# Shaping a nanobody against an Emp24/gp25L/p24 family protein

The target is an Emp24/gp25L/p24 family protein from Strongyloidea, possibly a single domain: MHIHRTQGPDISPGEFFTIPIIVPEGKSLLWDFTTSGEIEFFIYRDKDERHLVYPRLRLVTAKLAEEGVLPNLPGGEYSLVFANRGTYFTTKLEYAITLV

The starting binder is a nanobody: EVQLQESGGGLVQAGGSLRLSCAASGSVSRIYYAGWYRQAPGKQREVVAVIADGGSTSYVDSVKGRFTISRDNAKNTVYLQMNSLKPEDTAVYYCNVDLNYRGTRSEWGKGTLVTVSS

Computed backbone of the complex, before any changes:
Amino acid sequence: MHIHRTQGPDISPGEFFTIPIIVPEGKSLLWDFTTSGEIEFFIYRDKDERHLVYPRLRLVTAKLAEEGVLPNLPGGEYSLVFANRGTYFTTKLEYAITLV
Amino acid sequence: EVQLQESGGGLVQAGGSLRLSCAASGSVSRIYYAGWYRQAPGKQREVVAVIADGGSTSYVDSVKGRFTISRDNAKNTVYLQMNSLKPEDTAVYYCNVDLNYRGTRSEWGKGTLVTVSS
Repeated sequence: MHIHRTQGPDISPGEFFTIPIIVPEGKSLLWDFTTSGEIEFFIYRDKDERHLVYPRLRLVTAKLAEEGVLPNLPGGEYSLVFANRGTYFTTKLEYAITLV
Repeated sequence: EVQLQESGGGLVQAGGSLRLSCAASGSVSRIYYAGWYRQAPGKQREVVAVIADGGSTSYVDSVKGRFTISRDNAKNTVYLQMNSLKPEDTAVYYCNVDLNYRGTRSEWGKGTLVTVSS
């Protein structure tokens, strides 16, 4: 399978980048991303950031590919969040998000 | 305090277009997340389109290719361009904006009625 990644923004220390996705009932959410440095990744549903559907993943160095899936989801408004929890370096992001 | 002013609703024939605007006024420094939601009579409010601070968007399947959400950060305004309107799009349309990036400061508009006649 060939993955077409989108060039994301540069994420400065203390900032985050959010990819919203409206998911129809029963669809699966697939992601693939690369980072140039430190990033924290998590997913929540319907603005309920206190109850994550994908727990916080802390990547402390560059990542060539981080992949995952949430299968057979309830319909809703999902947010994939990439947060730079570092203090000095900007992190570059490339990503691909697919509903199947 | 922040107030939202929606405009652009009205009556339009099927196949027509409308552009909704949602202007935020008051102590607004930045809109971090925004969306348009709609509620038809007897139905629950449903998400239509959303836009995050970085410009990424998502749409409910029934409006993909017909509706476009956009924003003008200088005017603190969110838009919904609605093309190829169908009677099924008839609803009160509400905007919602998050005024901090955690979403704990959120405001809703009062709604604007869109009626699409056949």

All structures and effects on binding come from a model, and nothing has been measured. Numbering is sequential along each chain, with no antibody scheme.

The site lies mostly on strands, including target Gly14 to Ile22. In the binder's CDR2, Val50, Ala52, Ser56 and Ser58 together cover target Thr18, Pro20, Ile21 and Ile22. Nearby is a charged patch, where binder Tyr33 and Tyr37 hydrogen-bond to target Glu77, and binder Asn96 and Asp98 engage target Lys47. CDR3's Tyr101 rests on target Phe16.

Each trial makes replacements in the parent, the best binder so far, and is compared with it.

## The surface around target Pro20

Trial 1 combines V50N and R102N, and predicted binding is much weaker. The parent's Val50 lies against target Pro20 and Ile22, while its Arg102 only grazes target Glu49. The variant cannot be placed reliably. Polar asparagine plausibly suits that nonpolar surface poorly, though neither replacement is tested alone.

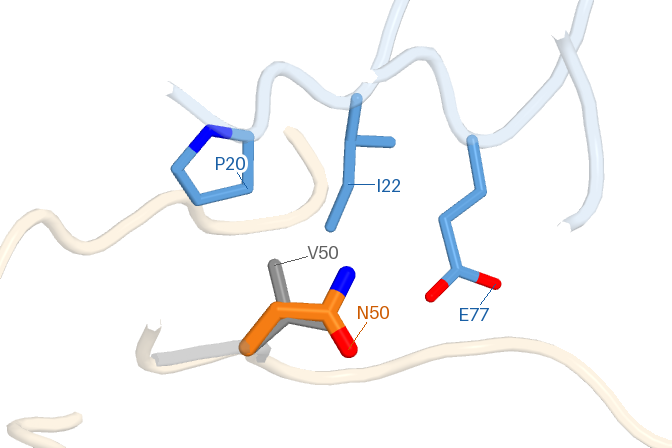
V50N, laid onto the parent's pose near target Pro20, Ile22 and Glu77, with the old side chain gray, the new one orange and target residues blue. Throughout, dashed lines are the polar contacts of just the one model drawn; some don't hold up in repeat predictions, and the text doesn't count them.

Trial 2, with S56Q, R102D and R105D, ranks far worse. Binder Ser56 touches target Pro20 in the parent, and the two CDR3 arginines make little contact. Lengthening the serine and reversing both charges leaves no dependable model of the complex, so the cause stays open.

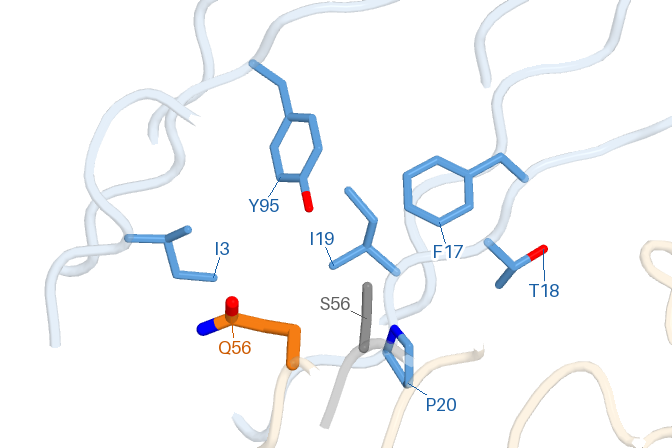
S56Q beside target Phe17, Pro20 and Tyr95.

Trial 3 brings Y33G, A52L and R102S and scores far below the parent. Glycine removes the CDR1 side chain that meets target Pro20, Lys47 and Glu77, while leucine adds bulk where alanine fits against target Thr18 and Pro20. No convincing complex emerges. Either change could be responsible, as could losing binder Arg102, which all the trials so far replace.

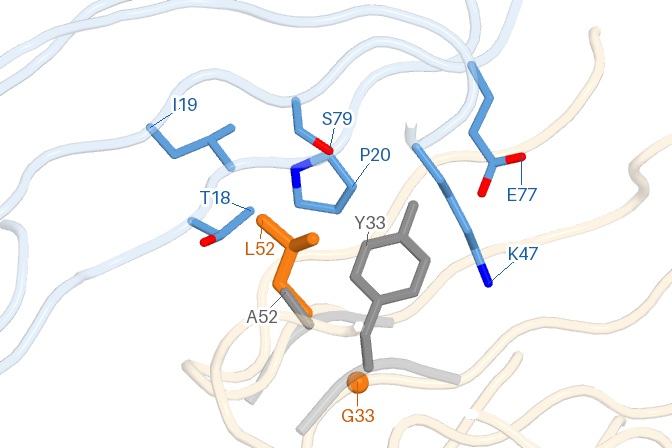
Y33G and A52L, laid onto the parent's pose near target Thr18, Pro20, Lys47 and Glu77.

Trial 4 makes S56D alone, which is predicted to be very harmful. A small neutral side chain against target Pro20 becomes a carboxylate, and the binder's placement becomes uncertain. One likely cost is stripping water from a charge beside a nonpolar ring.

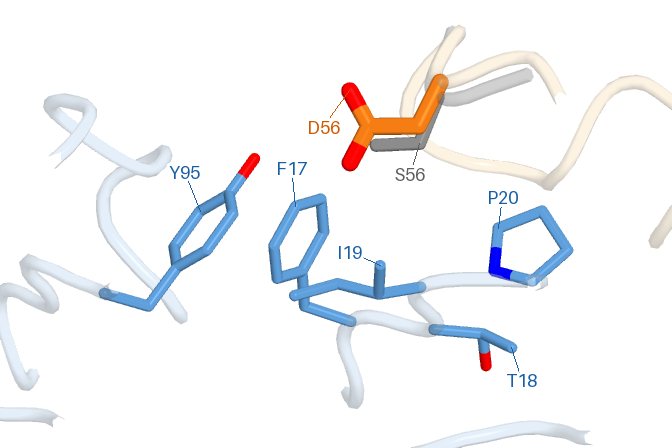
S56D, laid onto the parent's pose near target Phe17, Pro20 and Tyr95.

Trial 5 changes the next residue, T57D, and ranks far worse. Binder Thr57 only brushes target Pro20, and the aspartate finds no lasting partner. These contacts do not explain so large a loss.

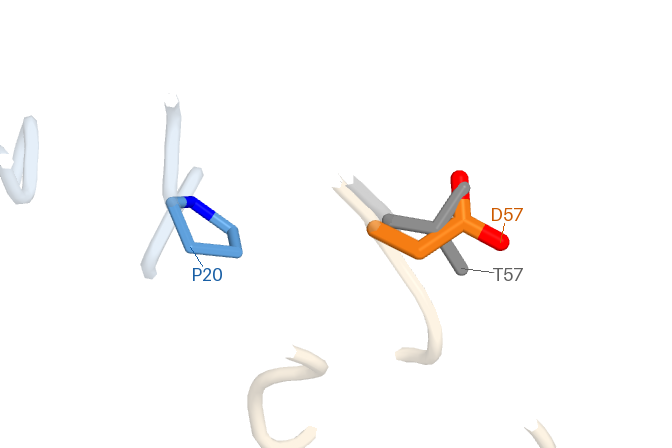
T57D near target Pro20.

## The strand from target Glu15 to Ile22

In trial 6, V50G, S58E and N96H make predicted binding much weaker. Val50's nonpolar side chain disappears. The other replacements alter binder Ser58, which hydrogen-bonds to the backbone of target Ile22, and binder Asn96, which bonds to target Lys47. With both patches altered and no trustworthy pose, the effects cannot be separated.

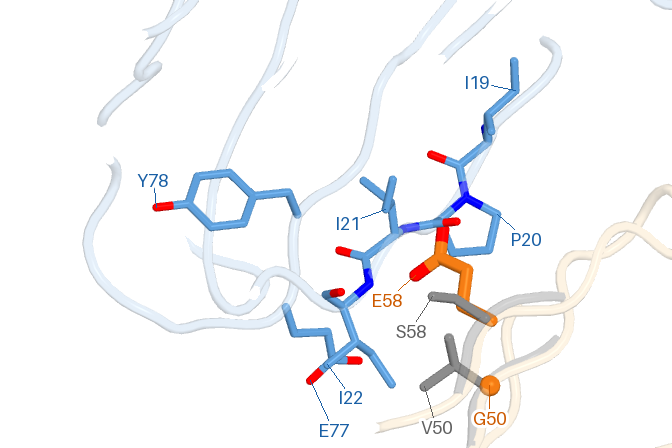
S58E and V50G, laid onto the parent's pose near target Pro20, Ile21 and Ile22.

Trial 7 pairs S58P with D98L and scores far below the parent. Proline has neither serine's hydroxyl nor a backbone NH to offer target Ile22, and leucine cannot keep binder Asp98's salt bridge to target Lys47. Either might matter, but the variant's position is too uncertain to tell.

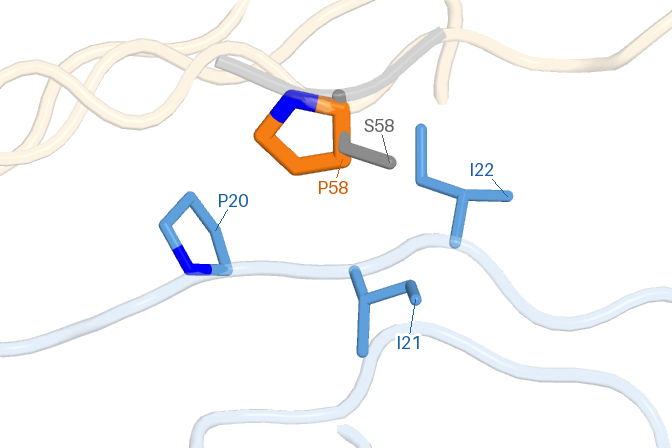
S58P, laid onto the parent's pose near target Pro20, Ile21 and Ile22.

Trial 8 introduces G54N, S58D and Y101P, and the modelled interface improves. The binder shifts on the target. Its Asn54 reaches target Phe17 and hydrogen-bonds to target Tyr95, where glycine had no regular partner. Its Asp58 keeps the backbone bond to target Ile22 but no longer leans on Ile21.

Binder Pro101 trades tyrosine's packing against target Phe16 for contact with target Glu15 and a backbone-to-backbone hydrogen bond with Phe16. Proline's rigidity may help hold CDR3 along the strand, although the credit belongs to the set. This variant becomes the parent.

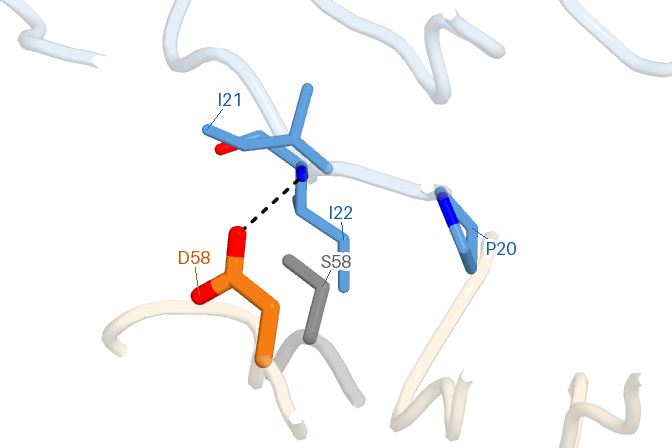
S58D beside target Pro20, Ile21 and Ile22.

## The flanks at target Tyr95 and Glu49

Trial 9 applies S56Q and R105D, and predicted binding is stronger. In the shifted pose, binder Ser56 hydrogen-bonds to target Tyr95. The longer glutamine keeps that bond and also lies against the tyrosine, a plausible source of the gain. Binder Asp105 comes near the like charge of target Glu49, which looks unfavorable.

Both replacements are carried forward. Both also appeared in trial 2, so the different parent, the absence of R102D, or both may account for the reversal.

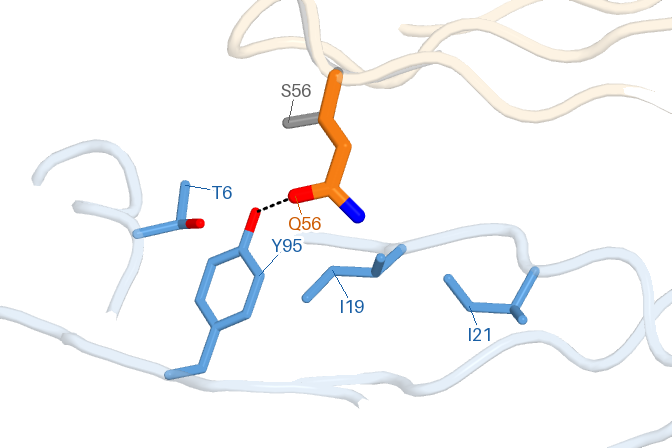
S56Q among target Thr6, Ile19, Ile21 and Tyr95.

With I51T and G103L in trial 10, the modelled interface deteriorates. Binder position 51 only skims target Pro20 either way. Leu103 adds contact with target Phe16, but binder Thr104 loses its hydrogen bond to target Glu49. Replacing a flexible glycine may cost the loop more than the packing repays, though I51T could also contribute.

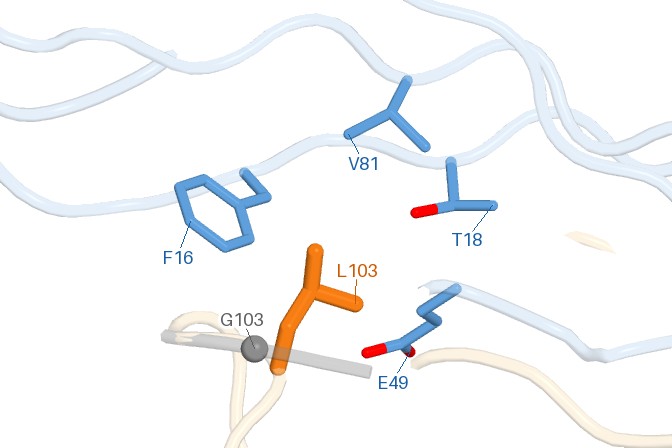
G103L near target Phe16, Thr18 and Glu49.

Trial 11 combines D53F, N54W and Q56R and ranks far worse. Together, the parent's three polar residues touch target Phe17 and hydrogen-bond to target Tyr95 and the backbone of Gln7. The variant sits differently: Phe53 has no consistent partner, Trp54 meets target Pro55 and Leu57, and Arg56 forms a salt bridge with target Glu66 while approaching Lys63. The bulkier trio probably cannot reproduce the original network.

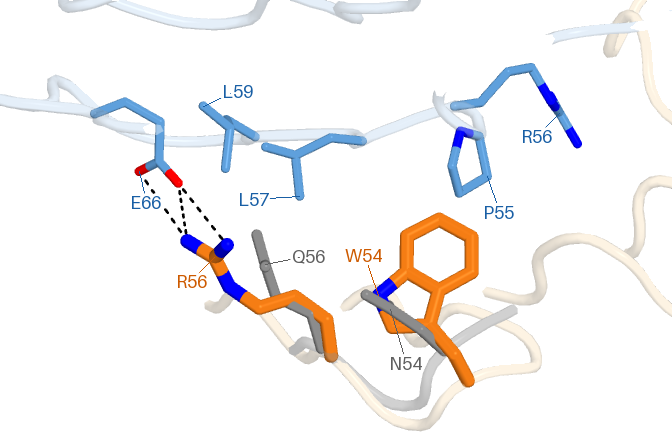
N54W and Q56R near target Pro55, Leu57 and Glu66, with the parent laid onto the new pose.

Trial 12 makes Y33M, T104M and S106W, a set predicted to be very harmful. In the parent, Tyr33 contacts target Thr18, Thr104 touches target Tyr44 and bonds to Glu49, and Ser106 has no stable contact. The variant yields no credible arrangement. Losing threonine's hydroxyl is one possible cause, and added CDR3 bulk is another.

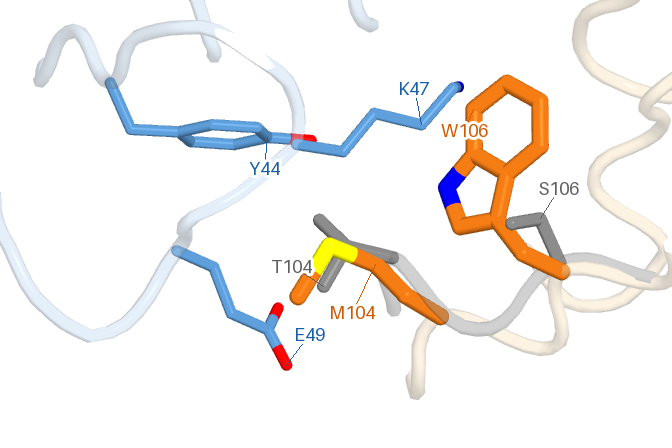
T104M and S106W, laid onto the parent's pose near target Tyr44, Lys47 and Glu49.

Trial 13, G55D, is predicted to be harmless, ranking about level with the parent, which is kept. Neither residue at this CDR2 position holds a contact with the target, which may be why the added charge matters little.

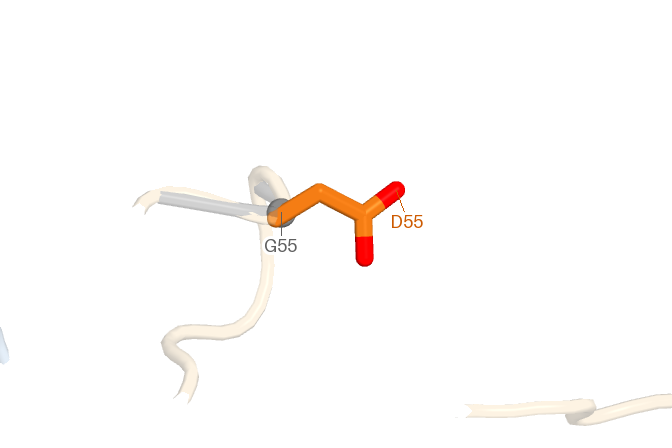
G55D, with no target residue close enough to draw.

## Across target Thr18 and its neighbors

Trial 14 pairs Y33F with Y59I and scores below the parent. Binder Phe33 keeps contact with target Thr18 and adds Pro20, while position 59 stays at the fringe of target Ile22. Elsewhere, the binder gains packing on target Ile21 and Ile22, and its Asp98 regains the salt bridge to target Lys47.

However, binder Tyr37 loses its hold on that lysine, and binder Asn54 loses its bond to target Gln7. These losses may outweigh the gains.

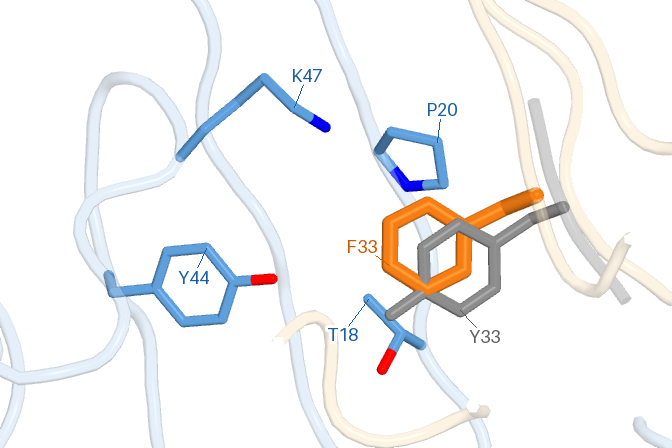
Y33F among target Thr18, Pro20, Tyr44 and Lys47.

Trial 15 makes Y33R alone, and predicted binding is stronger. Binder Arg33 retains contact with target Thr18, adds Pro20 and hydrogen-bonds to target Tyr44. Its long stem can pack while its tip donates a bond that phenylalanine and methionine cannot. That apparently offsets the nearby positive charge of target Lys47, and the replacement is carried forward.

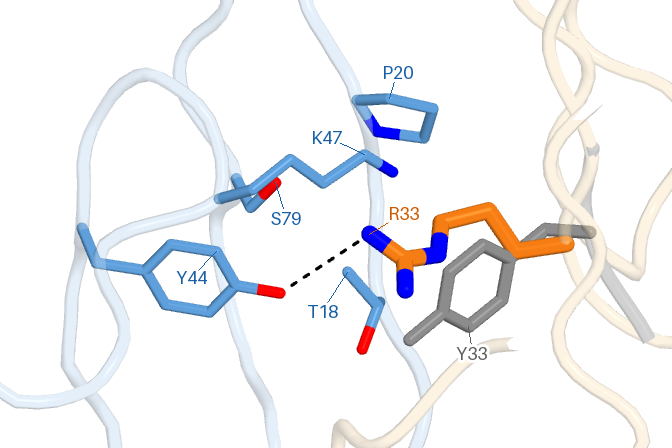
Y33R among target Thr18, Pro20, Tyr44 and Lys47.

Trial 16, with D58W and T104Y, ranks far worse. Binder Trp58 still touches target Ile22 but lacks aspartate's hydrogen bond to its backbone. Binder Tyr104 keeps threonine's contact with target Phe16, adds a bond to that residue's backbone and reaches target Glu15. The binder sits differently, suggesting that one or both large rings fit the parent's arrangement poorly.

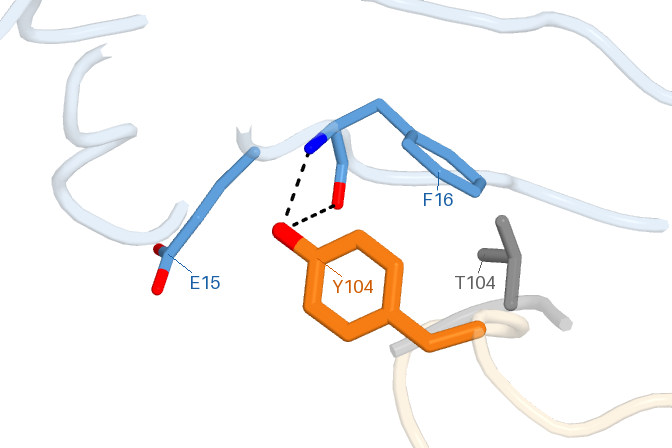
T104Y near target Glu15 and Phe16, with the parent laid onto the new pose.

## The whole interface

The best design comes from trial 15 and ranks far better than the start, with a confidently predicted interface. It carries Y33R, G54N, S56Q, S58D, Y101P and R105D.

Its sequence is: EVQLQESGGGLVQAGGSLRLSCAASGSVSRIYRAGWYRQAPGKQREVVAVIADNGQTDYVDSVKGRFTISRDNAKNTVYLQMNSLKPEDTAVYYCNVDLNPRGTDSEWGKGTLVTVSS

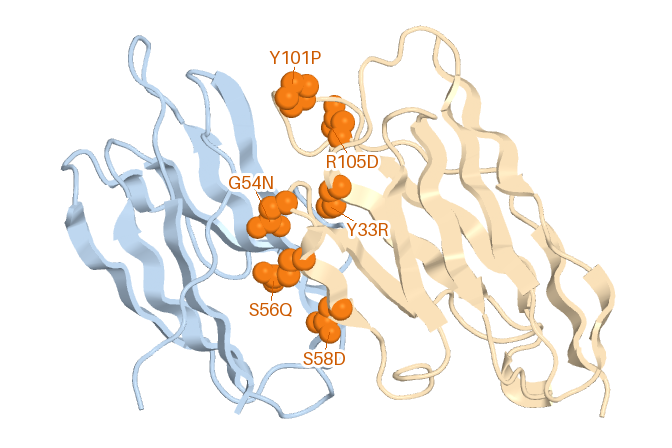
The final complex, with the target pale blue, the binder pale orange and side chains that differ from the start as orange spheres.

The predictions favor a compact nonpolar center ringed by hydrogen bonds. Binder Val47 and Val50 cover target Ile22, with Val50 also on Pro20, while binder Tyr37 and Asn96 supply polar partners for the patch at target Lys47 and Glu77. Position 33 favors a long side chain that both packs and bonds, and arginine there is the only gain isolated to one replacement.

In CDR2, the favored residues are the amides Asn54 and Gln56 facing target Tyr95, and a short polar residue at 58 bonding to the backbone of target Ile22. In CDR3, Pro101 pairs with the backbone of target Phe16.

The predictions disfavor aspartate at binder positions 56 and 57, at least in the starting design. More tentatively, since these changes came in groups, they argue against replacing binder Val50 or Arg102 and against large side chains at 53, 54, 58, 103 and 104, even where those add contacts.